Antibody mutants against small ribosomal subunit protein eS24

The target is small ribosomal subunit protein eS24 from Thermoproteota: MNIVLLEQKLGKVGYTSNIAEGVTATVVDEKLNKLLGRLEVIILIDHMTTGTPSRATIRDFVARLYDIDPQLVIVKEILSEFGRGRSKAHIHIYESFERLRLLEPKYILRRHGIQV

The starting antibody Fv, numbered sequentially along each chain: VH: DVQLQESGPSLVKPSQTLSLTCSVTGDSITNGLWSWIRKFPGNRLEYMGYVQFRRSAAYNPSLKSRISITRDTSKNQYYLDLNSVTTEDTATYYCANRQGSYWGQGTLVTVSA VL: DIVLTQSPATLSVTPGNSVSLSCRASQSVGYGLHWYQQKSHESPRLLIKAASTLASGIPSRFSGSGSGTDFTLSINSVETEDFGMYFCQQLYNSLSTFGGGTKLEIK

Backbone model:
């Protein structure tokens, strides 16, 4: 399985796009963790007219934005701000699936449909 | 520490091509997105476009027929070519990463007969 | 094109006072808005990224707020080194535009 060169995927902070009807996502932070072989991304989601978007919707958006296999994208958590129609998503993008399986806890792997 | 430096002519005649180089040190231009921005007399900033490694460049529609942004990864440089310039292209030209965290010092290019 | 309208065009302030600068977008840009400072003969300096996140090395007297179409840059207790131009930039989708700027000058 090929290793993704995560350094080449950087530079998306500030990028904003509609990811579903009534839902806008903005990349607000990127942290490359070379030791762990992962890119840690924070996304701020505006969904004033709809509910919190699904993990799958966010995962697909991140995979398309970064041009990476969705299997390498983990939606670590989605924190909704009660009463504001705003959520913060914490994302991990791995250089390889092997690294992803090694570092993510079993409950996160199950949440993403990955056999433990 | 990332540093960007613009270089090229300070004077260009109308109808010629304006060509600038951005030299990048402290990071590889294969990492992230790299932009050209210009500032006109009167303090108006215009985003010209960007290039990403292994992707087509993206250009401001108002410049689309005249602009080319290219790169040379072996030299760690990227380039601006602006064709058919007029005096209205007189500006200070900056290179910067797309996130806006690193900027070159800027180079004034005057277009005059 | 997304037009960013900054107001006021010029803002005169006595050092020690606080100010707010406005940036309005012609359509929603979510949180995709940066703020820059540019002093005479210098390059732009990133102050606020993504509407409200303070950029590295920027003093805490700077703060940003807003989303969608209305954004504010606030400077608490303006210092003499804060005078200069301030620009907003939107990063919605693939291309970007800048506001016309606000000049912050000593009163």

All structures and mutation effects here come from computation, not from experiment.

The first mutant is light p.Lys49Tyr, at a framework lysine that forms a salt bridge with target Asp29. No real change is expected, and the starting design remains the running best. The tyrosine rests against target Val13, while light Leu91 loses contact with target Gly14, so gains and losses may cancel.

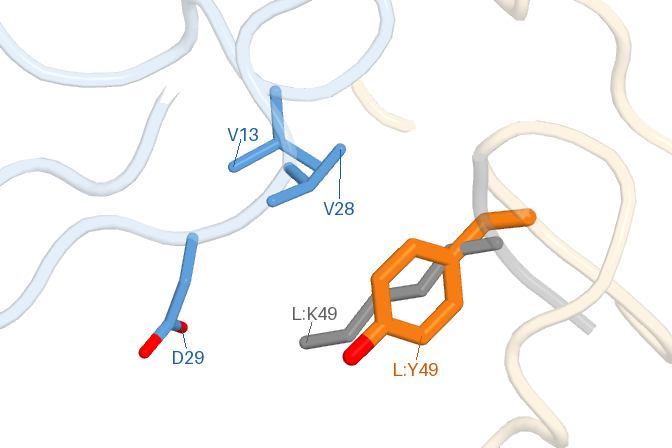
Light p.Lys49Tyr with target Val13, Val28 and Asp29, showing the old side chain in gray, the new one in orange and target residues in blue. These views use one predicted model apiece and draw its polar contacts as dashes; the description keeps to bonds found in a majority of the models.

Light p.Tyr92Trp replaces a CDR-L3 tyrosine that lies against target Thr16 and hydrogen-bonds to Asn18. The mutation is expected to help and joins the running best. Tryptophan covers target Thr16, Ser17, Asn18 and Thr24, and its broader ring probably buries enough strand surface to outweigh the lost hydrogen bond.

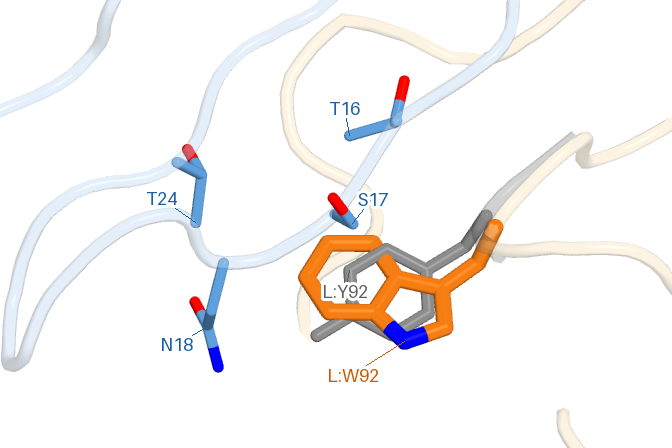
Light p.Tyr92Trp with target Thr16, Ser17, Asn18 and Thr24.

In CDR-L2, light p.Thr53Tyr changes a threonine with no steady hold on the target. This mutant is expected to help and becomes the running best. The tyrosine reaches target Val28, likely adding hydrophobic contact across a gap that threonine is too short to span.

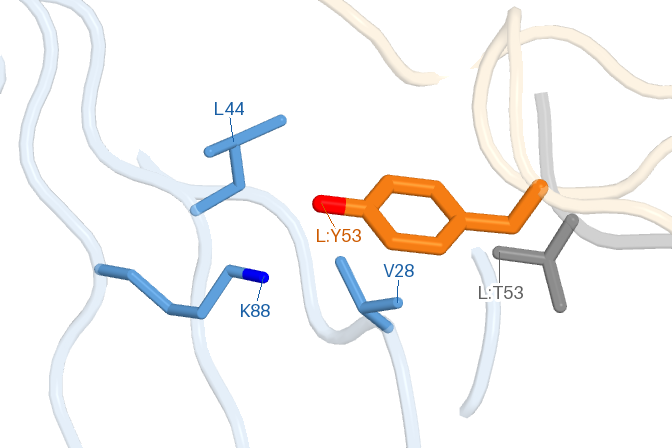
Light p.Thr53Tyr with target Val28, Leu44 and Lys88.

Light p.Trp92Tyr puts tyrosine back where tryptophan covers target Thr16, Ser17, Asn18 and Thr24. It is expected to hurt greatly and is dropped. The Thr16 contact stays, the Asn18 hydrogen bond returns and heavy Gln99 picks up target Gly11, but these apparently cannot replace the wider coverage.

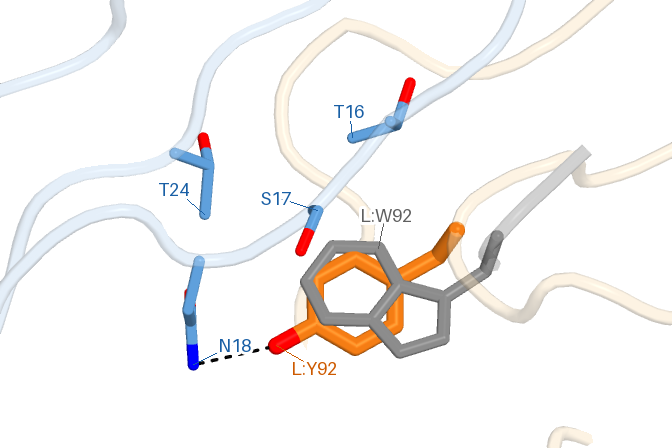
Light p.Trp92Tyr with target Thr16, Ser17, Asn18 and Thr24.

Next is light p.Gly32Tyr, at a CDR-L1 glycine that makes a backbone hydrogen bond with target Thr16. The change is expected to hurt badly, so glycine stays. The antibody adopts a different pose, with the tyrosine against target Lys34 and hydrogen-bonded to Glu95. The original arrangement probably has no room for a ring here.

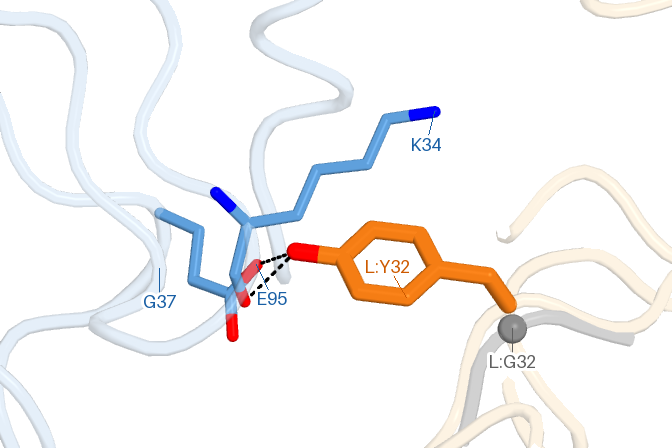
Light p.Gly32Tyr with target Lys34, Gly37 and Glu95, with the old binder laid onto the new pose.

Heavy p.Arg55Tyr alters a CDR-H2 arginine that leans on target Asp67 and forms a salt bridge with it. This is expected to help, and the running best takes it up. The tyrosine still rests against Asp67 and hydrogen-bonds to both it and target Lys9, while heavy Gln52 gains a hydrogen bond to the backbone of target Gln8. A neutral hydroxyl, able to donate and accept, may suit these oppositely charged residues better than a positive charge does.

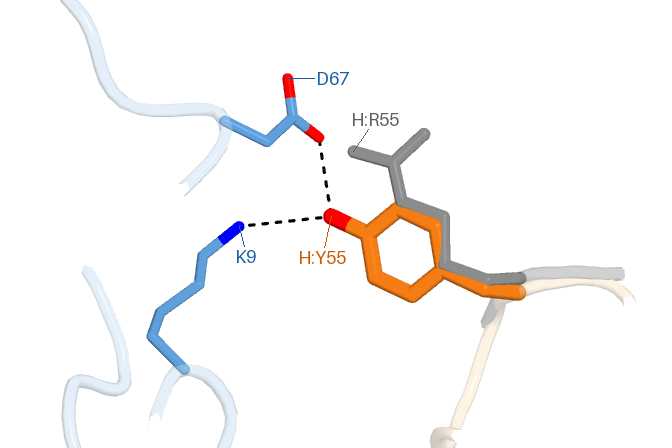
Heavy p.Arg55Tyr with target Lys9 and Asp67.

With heavy Tyr55 in place, light p.Trp92Tyr again replaces the ring over target Thr16, Ser17, Asn18 and Thr24. The reversion is expected to hurt, and tryptophan is retained. Tyrosine once more offers only the Thr16 contact and the Asn18 hydrogen bond, suggesting that ring area matters in this background too.

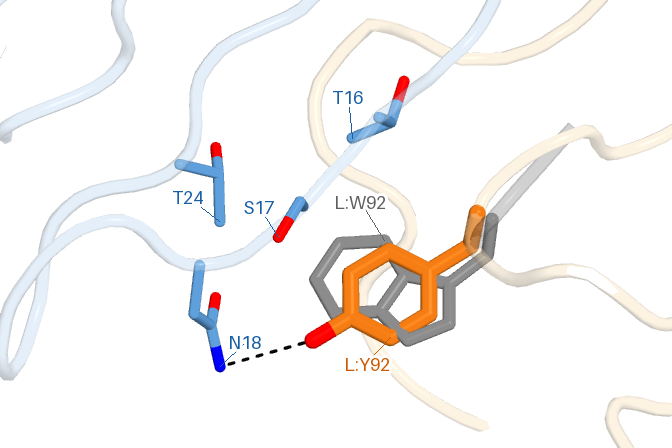
Light p.Trp92Tyr in the heavy Tyr55 background, with target Thr16, Ser17, Asn18 and Thr24.

One mutant combines heavy p.Asn31Ser, in CDR-H1, with heavy p.Tyr55Gly. The asparagine sits against target Glu7, and the tyrosine links target Lys9 and Asp67. Together they are expected to hurt, and neither is kept. Serine only grazes target Glu7 and Leu10, and glycine makes no lasting contact. Heavy Leu33 also loses target Gly11, and heavy Gln52 its bond to Gln8. The shorter residues probably loosen the grip around the target helix, though their separate effects are unknown.

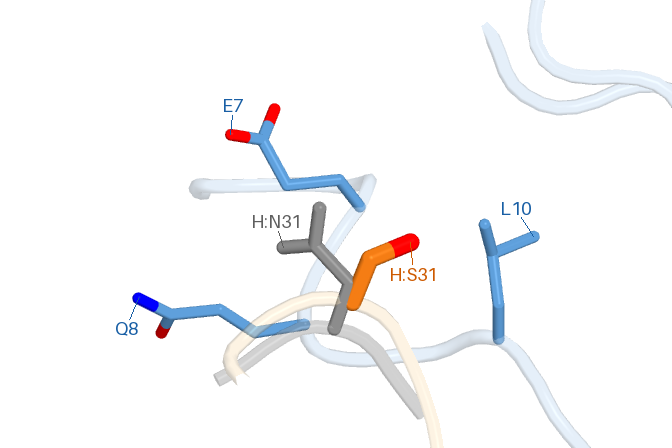
Heavy p.Asn31Ser with target Glu7, Gln8 and Leu10.

Heavy p.Phe53Tyr adds a hydroxyl to the CDR-H2 ring lying against target Gln8. The effect is expected to be neutral, and phenylalanine stays. Tyrosine makes the same contact, so the hydroxyl seems to contribute little.

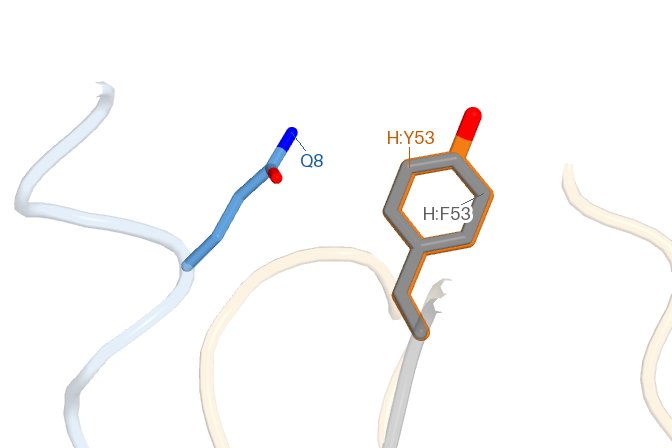
Heavy p.Phe53Tyr with target Gln8.

Light p.Val29Leu and light p.Leu91His come together. The CDR-L1 valine just brushes target Thr16, while the CDR-L3 leucine contacts target Gly14 and pairs backbone to backbone with Thr16. The pair is expected to help, and both enter the running best. Histidine preserves the contacts of Leu91, and Leu29 lightly touches target Thr16, Thr24 and Thr26. Elsewhere, heavy Arg98 gains target Tyr15, light Tyr31 trades target Thr26 for Ile45, and the backbone bond of light Gly32 moves from target Thr16 to Thr26. The benefit may come from this resettling, and cannot be assigned to either mutation alone.

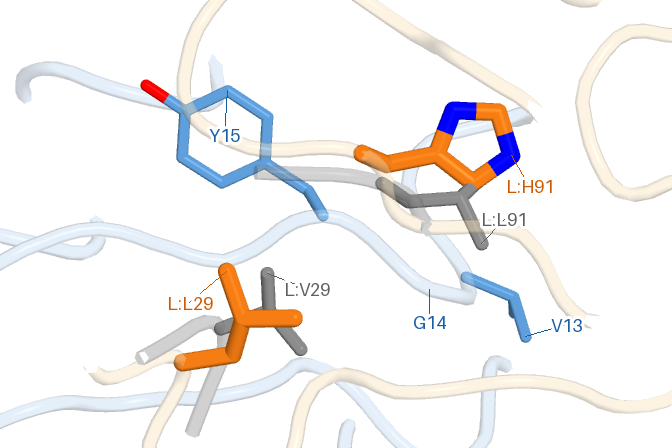
Light p.Leu91His and p.Val29Leu with target Val13, Gly14 and Tyr15.

Light p.Leu29Tyr enlarges the residue that skims target Thr16, Thr24 and Thr26. It is expected to hurt and is set aside. Tyrosine skims the same residues, so the contacts do not explain the result; the ring may fit poorly within the antibody's own loop.

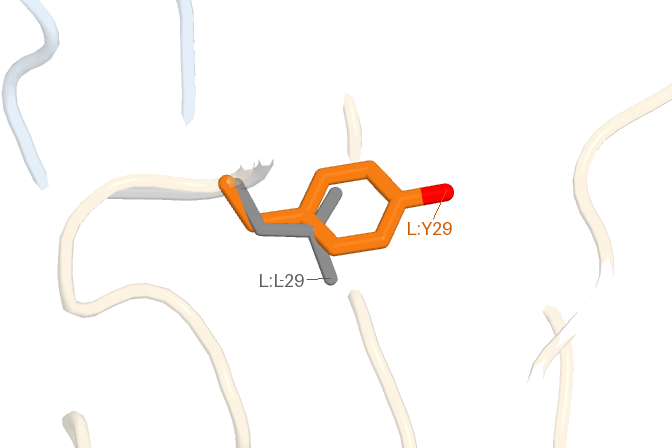
Light p.Leu29Tyr, with no target residue close enough to be drawn.

Light p.Tyr31Arg is paired with light p.Ala50Gly. The CDR-L1 tyrosine nestles against target Leu44, Ile45, Asp46 and Arg86, and the CDR-L2 alanine meets target Val28. This mutant is expected to hurt severely and is discarded. No reliable binding arrangement emerges. Lost hydrophobic contact or a positive charge near Arg86 could be responsible, but the mutations are not tested separately.

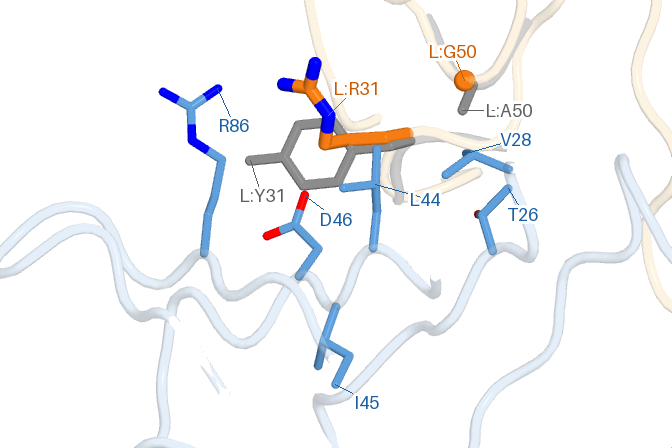
Light p.Tyr31Arg and p.Ala50Gly with target Thr26, Val28, Leu44, Ile45, Asp46 and Arg86.

Light p.Tyr31Phe removes just the hydroxyl from the ring against target Leu44, Ile45, Asp46 and Arg86. It is expected to make little difference, and the running best keeps tyrosine. Phenylalanine touches the same residues, which suggests that the ring does the work.

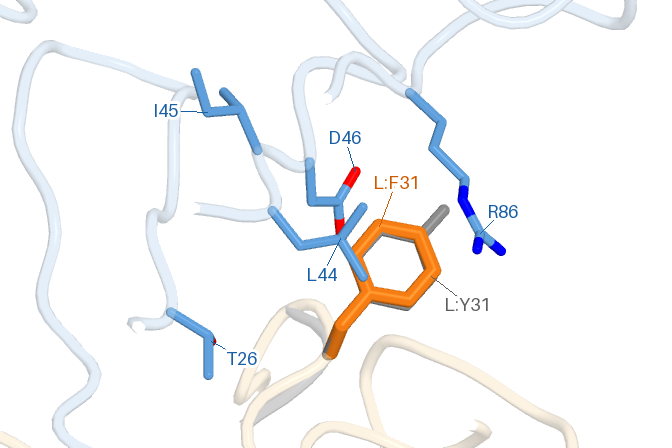
Light p.Tyr31Phe with target Thr26, Leu44, Ile45, Asp46 and Arg86.

Heavy p.Gly32Leu accompanies light p.Tyr31Gly. The CDR-H1 glycine grazes target Glu7, Gln8, Leu10 and Gly11, and the tyrosine covers target Leu44, Ile45, Asp46 and Arg86. The combination is expected to hurt greatly and is not carried forward. The placement of the antibody becomes uncertain. Removing the ring, crowding the heavy loop, or both could account for this.

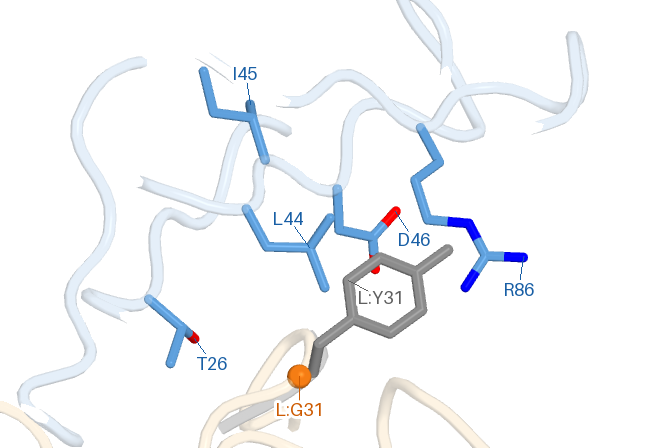
Light p.Tyr31Gly, laid onto the earlier design's pose, with target Thr26, Leu44, Ile45, Asp46 and Arg86.

Light p.Gly30Asn adds a side chain to a CDR-L1 glycine in faint contact with target Thr24 and Asp46. The mutation is expected to hurt badly, and glycine remains. Asparagine rests against both residues and hydrogen-bonds to the Thr24 backbone and to target Thr26. However, light Tyr31 loses target Ile45, light Gly32 its backbone bond to Thr26, and light His34 its bond to the target Gly14 backbone. The new contacts probably come at the cost of displacing the loop.

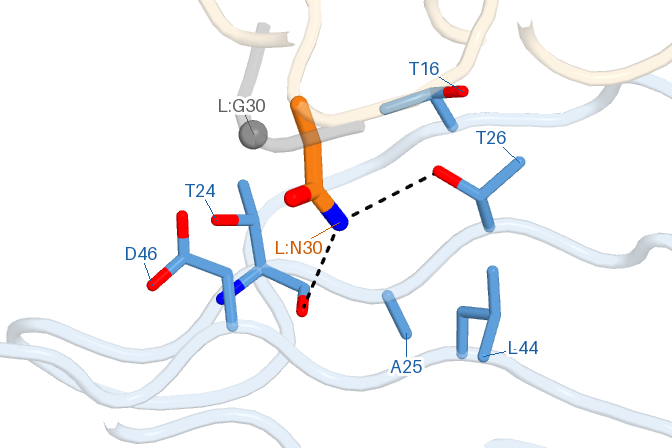
Light p.Gly30Asn with target Thr16, Thr24, Ala25, Thr26, Leu44 and Asp46.

The overall best design carries heavy p.Arg55Tyr and light p.Val29Leu, p.Thr53Tyr, p.Leu91His and p.Tyr92Trp. It is predicted to be far better than the start, with a confidently modelled interface.

Its sequence is: VH: DVQLQESGPSLVKPSQTLSLTCSVTGDSITNGLWSWIRKFPGNRLEYMGYVQFRYSAAYNPSLKSRISITRDTSKNQYYLDLNSVTTEDTATYYCANRQGSYWGQGTLVTVSA VL: DIVLTQSPATLSVTPGNSVSLSCRASQSLGYGLHWYQQKSHESPRLLIKAASYLASGIPSRFSGSGSGTDFTLSINSVETEDFGMYFCQQHWNSLSTFGGGTKLEIK

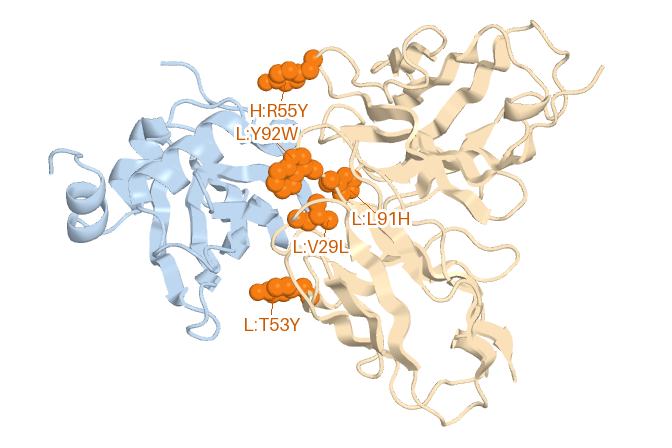
The final complex, with the target in pale blue, the binder in pale orange and side chains that differ from the start as orange spheres.

Against this target, the predictions favor aromatic rings on the strand surfaces. They prefer tryptophan at light 92 over target Thr16, Ser17, Asn18 and Thr24, tyrosine at light 53 against target Val28 and Leu44, and tyrosine or phenylalanine at light 31 against target Leu44, Ile45, Asp46 and Arg86. Light His91 and Asn93 pair with the target Thr16 backbone, with His91 favored together with light Leu29. Light 49 tolerates either a lysine paired with target Asp29 or a tyrosine. On the heavy side, the predictions favor tyrosine at 55 between target Lys9 and Asp67 and accept phenylalanine or tyrosine at 53 against target Gln8, while Arg98 bonds to the backbone of target Gly11 and Val13.

The predictions argue against tyrosine at light 29, shortening heavy 31 and 55 together, and the paired changes that remove the light 31 ring. They also favor keeping glycine at light 30 and 32, where the side chains tried make new contacts but disturb the surrounding fit.